A phenylalanine on one of the target's helices offers a broad aromatic face at this site, near a tyrosine and several proline-containing loops. The target is a polyketide cyclase from Paraburkholderia terrae, possibly one domain of it, and the binder is a helical minibinder of 78 residues.

Target sequence: MQFAIAMYRAPYRRWHYNRLPGQADHRARSTLDRPSPSTAHHLEINMTTETISEQNKKTVLAFYREAHFDGDVDGAIARYVGDTYIQHTPAAEDGVEGLRAYINFFLKNFPNAKGDIRRVIADGDIVAVHAHWTGLISPNGDVGIDIFRVTNGKLVEHWDVIAPIPGTSKNNNTMY

Starting binder: MSLIDKAIDILEQLIEKIESSSGSGGDNKILNYIALETIRYGEEVIANVEANKDDDDDDDDDVLDELIKILEKLLDML

Computed backbone of the complex, before any changes:
Amino acid sequence: MQFAIAMYRAPYRRWHYNRLPGQADHRARSTLDRPSPSTAHHLEINMTTETISEQNKKTVLAFYREAHFDGDVDGAIARYVGDTYIQHTPAAEDGVEGLRAYINFFLKNFPNAKGDIRRVIADGDIVAVHAHWTGLISPNGDVGIDIFRVTNGKLVEHWDVIAPIPGTSKNNNTMY
Amino acid sequence: MSLIDKAIDILEQLIEKIESSSGSGGDNKILNYIALETIRYGEEVIANVEANKDDDDDDDDDVLDELIKILEKLLDML
């Protein structure tokens, strides 16, 4: 997973990389639906001062922690993931069952993995999670960004980029 | 045996394992995809090191050591 995204320095065997599934996936399944101003205003006054961005941020963080850190994959999916789930990560199959298999793969194969969430940014229905990981495949750790779409309080779409941390840098700062 | 020869040997073992173990389960599909992409990365690293062998660059050994650790981890998982 992480190594596929970090590999931009090929002369590679063209046969092995050509025609990967998902390279030409252009489908954007969800659009932001706006409630009418009067209806949305009533609901906000009644319950909370949080913006939709803050609510979505909390939902994504809860899912991220409960699935990846706590290992409660079935529970996290049941609580936070929608009936559909559009996956853009090439190593994972599409759909909710693809998500379940992918997270279970990580928990099984990297039982000592440790994640540290560095930054979370939300704008409406999009939430980005920036995290530093150790205990995966890369000897110096990995840095990734997971992007989620949230619709009606449920995670329905995901993209990511993940890069191994190189042993050298032109500066004295971390990648996280 | 050189670090390049060791890296090539592990790459060949990975390819053989993927070819013999495909289709056994869901975890194999994910792991096989990761391994195939890592093999491509490893071939690029080796080609780059071989193309620059006249530079006498000590960083090449560090890069090859990092690659070997990655490849050995994947081989153990398969």
């Amino acid at each position: 997973m992480q190594f596929a995204i970090a590999m931009y320095r090929a002369p590679y065997r063209r046969w092995h990389y050509n025609r990967l599934p998902g390279q030409a996936d252009h489908r954007a399944r969800s659009t932001l639906d706006r409630p009418s101003p009067s209806t949305a205003h009533h609901l906000e006054i009644n319950m909370t001062t949080e913006t939709i961005s803050e609510q979505n941020k909390k939902t994504v963080l809860a899912f991220y922690r409960e699935a990846h850190f706590d290992g409660d994959v079935d529970g996290a999916i049941a609580r936070y993931v929608g009936d559909t789930y559009i996956q853009h990560t090439p190593a994972a199959e599409d759909g909710v069952e693809g998500l379940r298999a992918y997270i279970n793969f990580f928990l099984k194969n990297f039982p000592n993995a440790k994640g540290d969430i560095r930054r979370v940014i939300a704008d409406g229905d999009i939430v980005a999670v920036h995290a530093h990981w150790t205990g995966l495949i890369s000897p110096n750790g990995d840095v990734g960004i997971d992007i989620f779409r949230v619709t009606n309080g449920k995670l329905v779409e995901h993209w990511d980029v993940i890069a191994p941390i190189p042993g050298t840098s032109k500066n004295n700062n971390t990648m996280y | 045996m050189s670090l390049i020869d060791k890296a090539i040997d592990i790459l060949e073992q990975l390819i053989e394992k993927i070819e013999s173990s495909s289709g056994s389960g869901g975890d194999n599909k994910i792991l096989n995809y990761i391994a195939l992409e890592t093999i491509r990365y490893g071939e690029e690293v080796i080609a780059n090191v071989e193309a620059n062998k006249d530079d006498d660059d000590d960083d090449d050994d560090d890069v090859l050591d990092e690659l070997i650790k990655i490849l050995e981890k994947l081989l153990d998982m398969l």

Nothing here is measured in a lab: every structure and every outcome is a computed prediction.

At the start, the binder's second helix lays I30, L31 and I34 against that phenylalanine, target F105, while binder D27 forms a salt bridge with target K108. The third helix meets target N109, F110, I137 and P139. Each design mutates the running best, initially this starting binder.

## Design 1: position 34

Predicted affinity after I to D at position 34 stands below that of the running best. Binder I34 rests against target F3 and F105, and with aspartate there the binder cannot be placed with confidence. A short, charged side chain probably suits this aromatic surface poorly. The mutation is dropped.

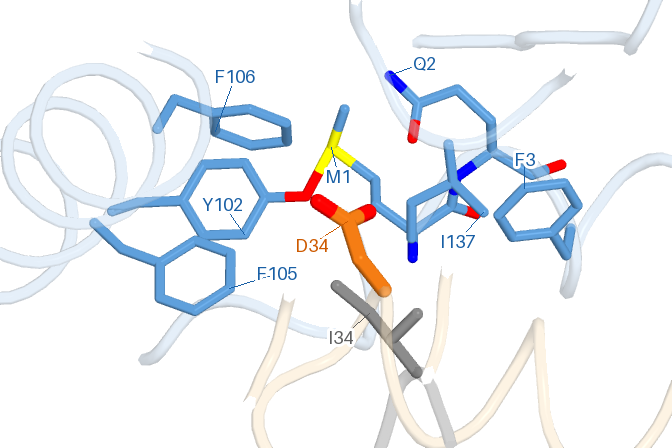
I to D at position 34, overlaid on the earlier pose near target F3, Y102 and F105, with the old side chain gray, the new one orange and target residues blue. Throughout, dashed lines are the polar contacts of just the one model drawn; the text goes by what most predictions agree on, which may be fewer bonds.

## Design 2: positions 62 and 66

Together, D to T at position 62 and E to D at position 66 are expected to raise affinity. Binder D62 has no lasting contact, whereas T62 lies against target G167 and T168. Binder E66 only grazes the target, but D66 sits against P139 and hydrogen-bonds to N140 and the backbone of G167. The binder resettles, its D59 reaching target T168 and its K73 leaving F110. Short polar side chains seem to suit these loops, though neither mutation can be credited alone. Both carry forward.

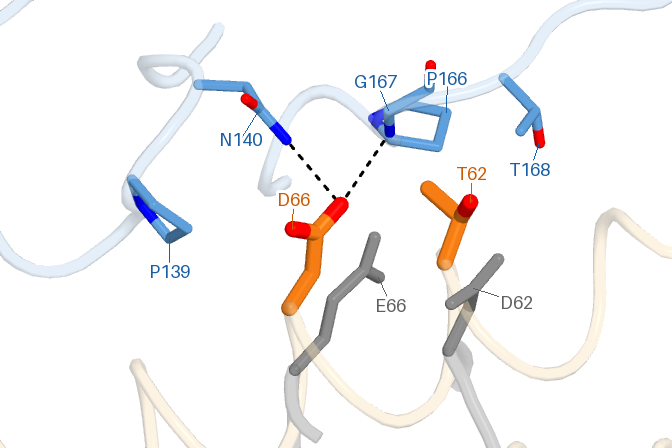
D to T at position 62 and E to D at position 66, beside target P139, N140, G167 and T168.

## Design 3: positions 34 and 70

With I to E at position 34 and I to L at position 70, the modelled target is engaged about as well as by the running best. Binder E34 gives up target F105 but meets F3 and A91 and hydrogen-bonds to Y102 and the backbone of A4. Glutamate's extra length may reach polar partners that aspartate cannot. On the third helix, L70 keeps target I137 and S138 but loses P139, and L74 slips off I137. Neither mutation is kept.

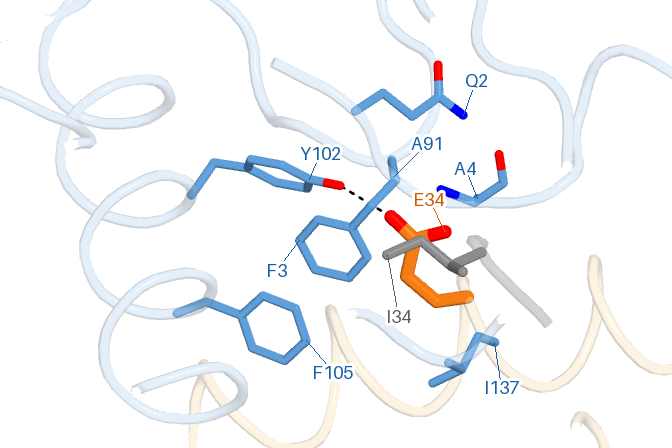
I to E at position 34, among target F3, A4, A91, Y102 and F105.

## Design 4: positions 5 and 30

For D to W at position 5 with I to R at position 30, the prediction is that binding worsens. Neither residue at position 5 has a steady hold on the target. Binder R30 keeps isoleucine's contacts with target Y102 and F105, adds A101 and forms a salt bridge with E93, while binder K29 loses its own bridge to E93. The arginine may merely exchange one bridge for another while bringing charge to an aromatic patch, though the tryptophan could also contribute. Both are discarded.

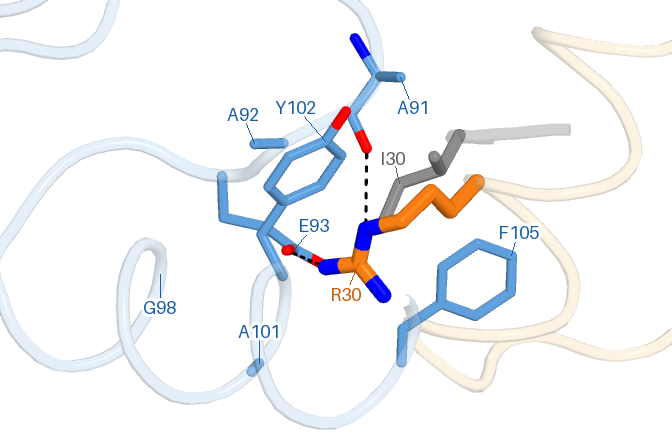
I to R at position 30, with target E93, A101, Y102 and F105.

## Design 5: positions 31 and 70

The pairing of L to Q at position 31 and I to R at position 70 seems to hurt predicted binding badly. In the running best, binder L31 covers target F105 and I70 lies along I137, S138 and P139. The variant has no reliable placement. Putting polar side chains into both patches at once plausibly undermines the fit, but their separate costs are unknown. The pair is dropped.

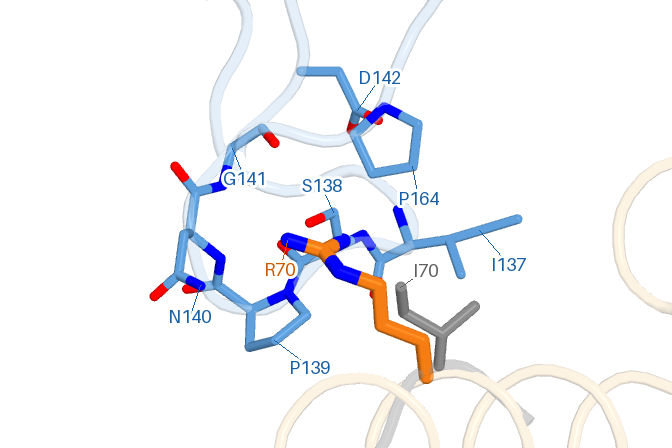
I to R at position 70, overlaid on the earlier pose near target I137, S138, P139 and P164.

## Design 6: position 26

The modelled interface after G to A at position 26 is plausibly more stable. Glycine has no steady contact, and alanine just brushes target A101 as the binder adjusts its position. So faint a contact explains little; alanine's greater preference for a helix may steady this end of the binder's second helix. The mutation joins the running best.

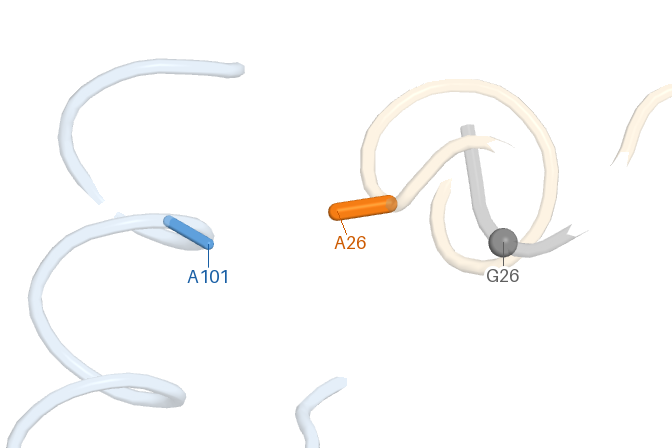
G to A at position 26, near target A101.

## Design 7: position 69

Computed affinity after K to A at position 69 stands about level with that of the running best. The binder moves somewhat, but alanine contacts target P139 as lysine does. This suggests that the lysine's long reach and charge add little here. K69 stays.

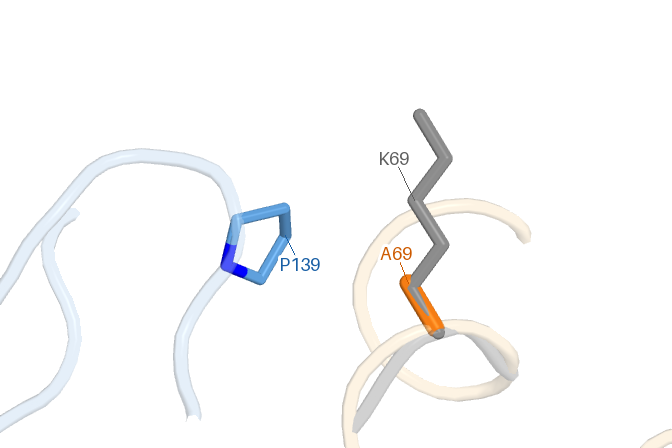
K to A at position 69 beside target P139, with the old binder overlaid on the new pose.

## Design 8: positions 33 and 74

Y to T at position 33 and L to V at position 74 are jointly expected to raise affinity. Binder T33 meets target P90 and A91 just as tyrosine does, and V74 retains leucine's contact with I137. Unchanged partners do not explain the gain, although smaller side chains may let the repositioned helices sit more comfortably. Both mutations are kept, with the credit shared.

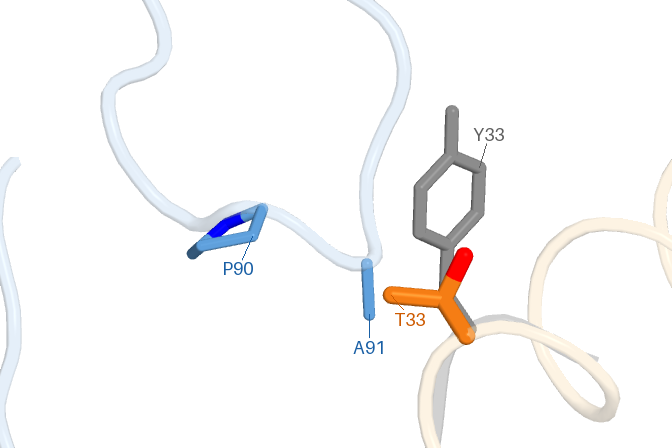
Y to T at position 33, against target P90 and A91.

## Design 9: position 44

With E to P at position 44 in place, the target is predicted to be engaged about as well as by the running best. Binder E44 only skims target R9, and proline makes no lasting contact. Proline usually disrupts a helix, so the neutral result suggests that this spot matters little to the interface. It is not adopted.

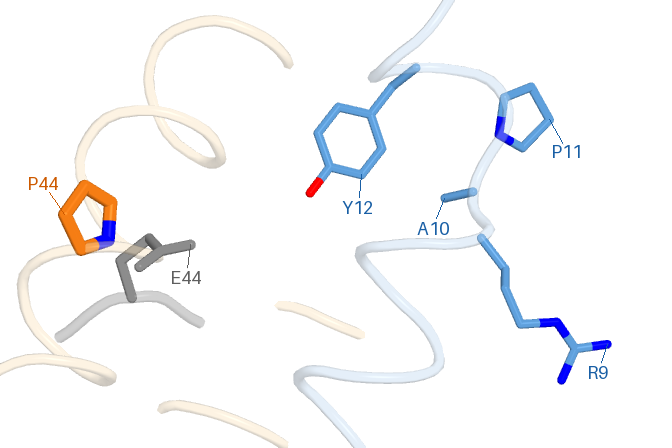
E to P at position 44, near target R9, P11 and Y12.

## Design 10: positions 26 and 30

For A to M at position 26 with I to F at position 30, computed binding worsens sharply. Binder M26 loses alanine's light touch on target A101. F30 keeps target Y102 and F105 and adds A91 and A101, but the binder moves: its T33 leaves target P90, while its K29 regains the bridge to E93. Added bulk may push the helix out of its preferred seat despite the new contacts, and either mutation could be responsible. Both are set aside.

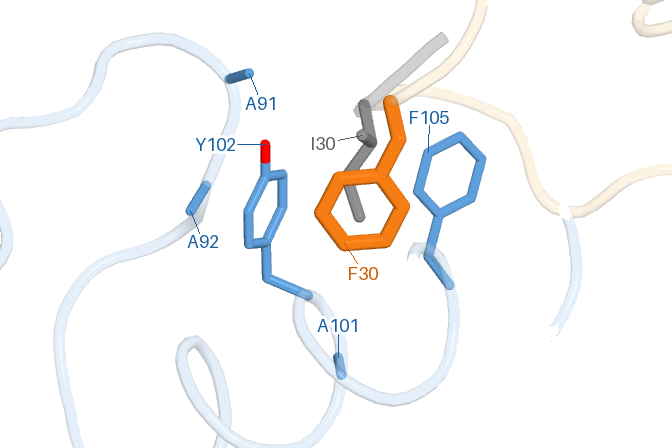
I to F at position 30, among target A91, A101, Y102 and F105.

## Design 11: positions 43 and 44

Combining E to D at position 43 with E to Y at position 44 seems to do little to predicted binding. Both glutamates graze target R9. Afterwards, binder D43 lightly touches target Y8 and Y12, and Y44 finds no steady partner. Such marginal contacts probably contribute little, and the running best is unchanged.

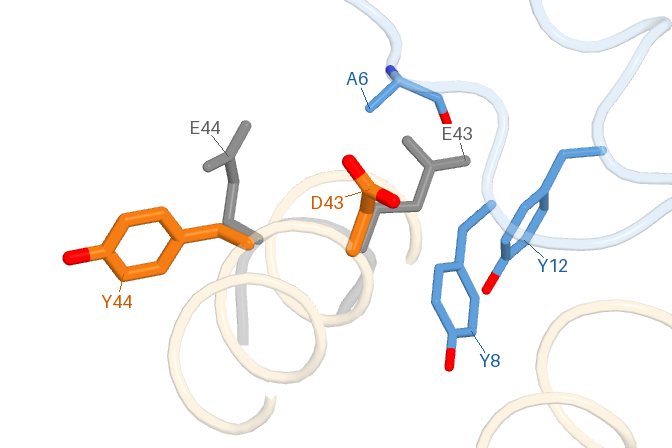
E to D at position 43 and E to Y at position 44 near target Y8 and Y12, with the old binder overlaid on the new pose.

## Design 12: position 48

The computed interface after N to E at position 48 is plausibly as stable as before. Neither side chain holds a contact with the target, so the added negative charge has no evident partner. N48 remains.

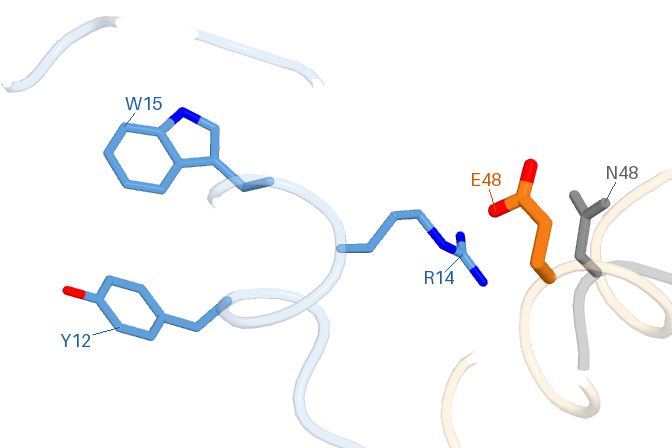
N to E at position 48, with target Y12, R14 and W15.

## Design 13: positions 38 and 40

Predicted affinity after T to K at position 38 and R to Q at position 40 stands above that of the running best. Binder T38 has no lasting contact, whereas K38 reaches target I137, presumably using the hydrocarbon part of its side chain. Q40 keeps arginine's contact with target Y8, and the repositioned binder brings its I15 against target I5. The wider coverage may explain the gain, but the mutations are not tested separately. Both carry forward.

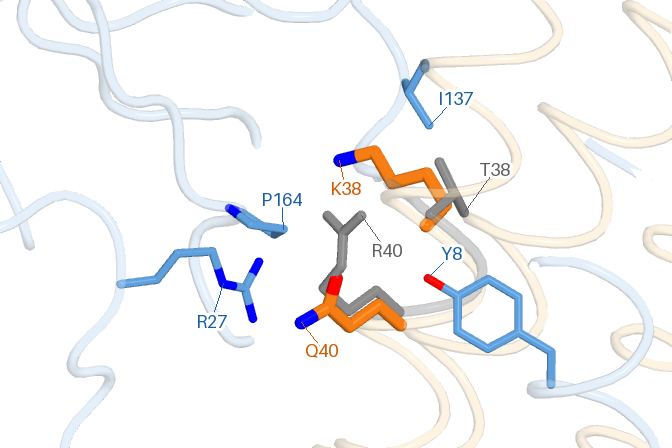
T to K at position 38 and R to Q at position 40 near target Y8 and I137, with the old binder overlaid on the new pose.

## Design 14: positions 63 and 70

V to Y at position 63 and I to Q at position 70 are together expected to leave affinity about intact. Binder V63 scarcely reaches target T168, while Y63 rests on P166 and T168. Q70 preserves isoleucine's contacts with target I137, S138, P139 and P164, so a neutral polar residue can fit here. Binder D59 gains a hydrogen bond to target T168 and a salt bridge with K170, but binder K38 loses I137. Gains and losses may cancel, and neither mutation is retained.

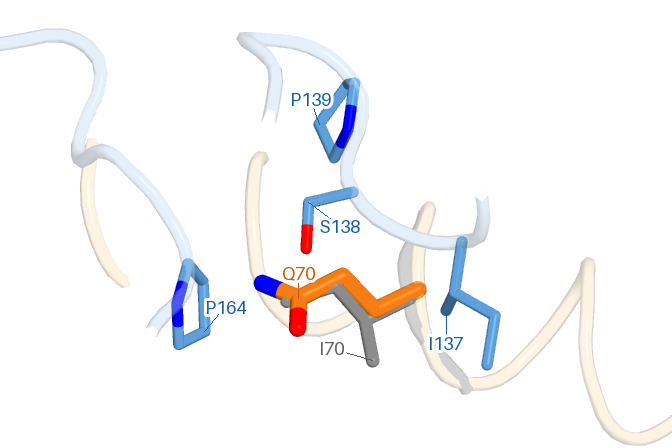
I to Q at position 70 beside target I137, S138, P139 and P164, with the old binder overlaid on the new pose.

## Design 15: positions 18 and 44

With I to V at position 18 and E to T at position 44, the modelled target is engaged about as well as by the running best. Binder V18 loses isoleucine's faint contact with target I5, apparently at little cost. Position 44 now has no steady contact as either glutamate or threonine. The pair is not kept.

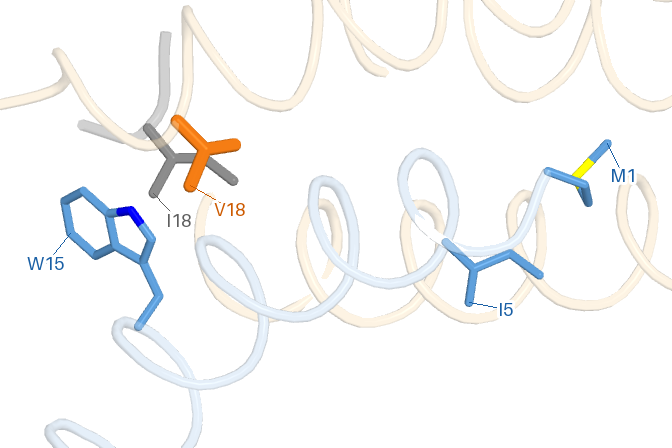
I to V at position 18, near target M1, I5 and W15.

## Design 16: position 44

For E to T at position 44 alone, the prediction is that binding holds. Again, neither residue engages the target steadily. Elsewhere, binder I15 loses target I5 and binder I30 loses A91, which suggests that these particular contacts are dispensable. E44 stays.

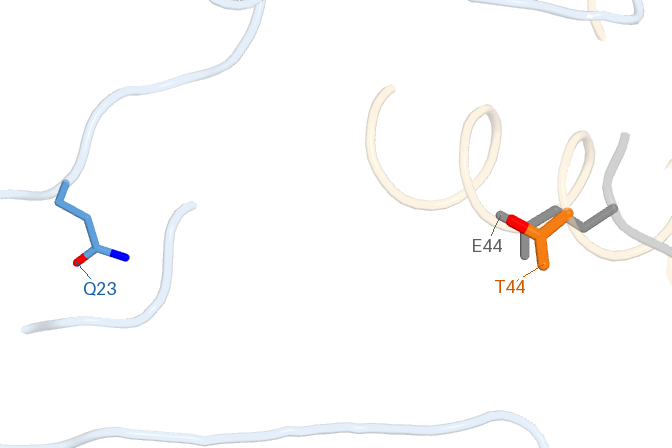
E to T at position 44, shown with target Q23.

## Design 17: positions 5 and 59

Changing D to A at position 5 and D to E at position 59 seems to make no real difference to predicted binding. Position 5 still lacks a target partner. Binder D59 lies against target T168, whereas the longer E59 only brushes it, and binder I15 again loses target I5. These contacts appear peripheral, and neither mutation is adopted.

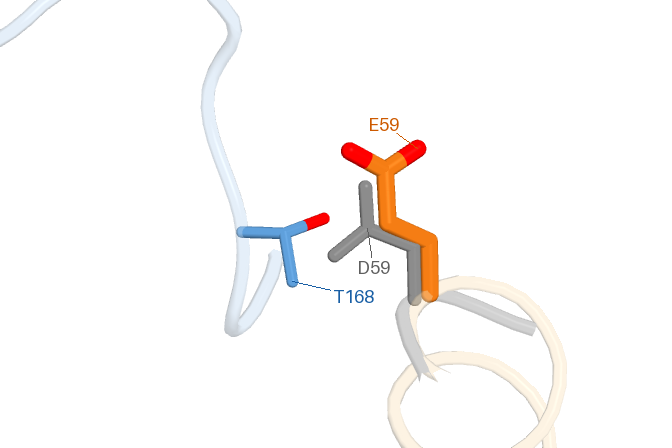
D to E at position 59, beside target T168.

## The overall best

Design 13 is the overall best, with a confidently modelled interface and far better predicted binding than the start. It carries A26, T33, K38, Q40, T62, D66 and V74.

Final binder: MSLIDKAIDILEQLIEKIESSSGSGADNKILNTIALEKIQYGEEVIANVEANKDDDDDDDDTVLDDLIKILEKVLDML

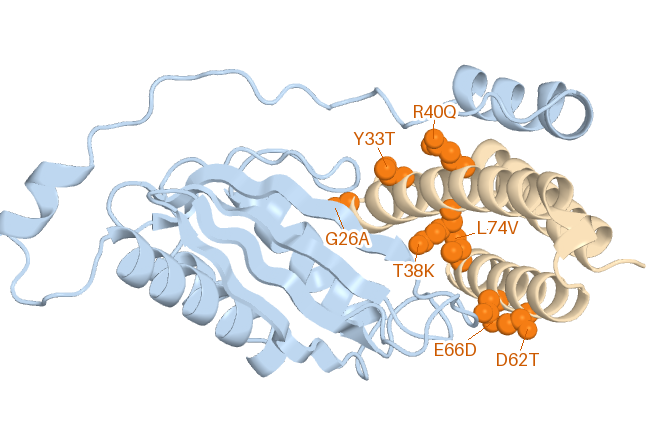
The whole final complex, with the target pale blue, the binder pale orange and side chains that differ from the start as orange spheres.

## What the target wants

The predictions favor aliphatic side chains at binder positions 30, 31 and 34 around target F105, with D27 pairing with target K108. They favor alanine over glycine at position 26. Compact residues do well as a pair at 33, against target P90 and A91, and at 74, against I137. So do lysine at 38 and glutamine at 40, reaching target I137 and Y8.

Along the third helix, the models favor short polar residues, T62 and D66, against the target loops bearing N140, G167 and T168. Position 70 covers target I137 to P139 and P164; isoleucine serves, and leucine and glutamine are tolerated in the combinations tried. Position 69 accepts alanine, and positions 44 and 48 offer no predicted gain.

The predictions argue against aspartate at 34, although glutamate is tolerated there alongside L70. From paired mutations only, they also caution against arginine or phenylalanine at 30, methionine at 26, and glutamine at 31 with arginine at 70. Around target F105, a close fit appears to count for more than added contacts.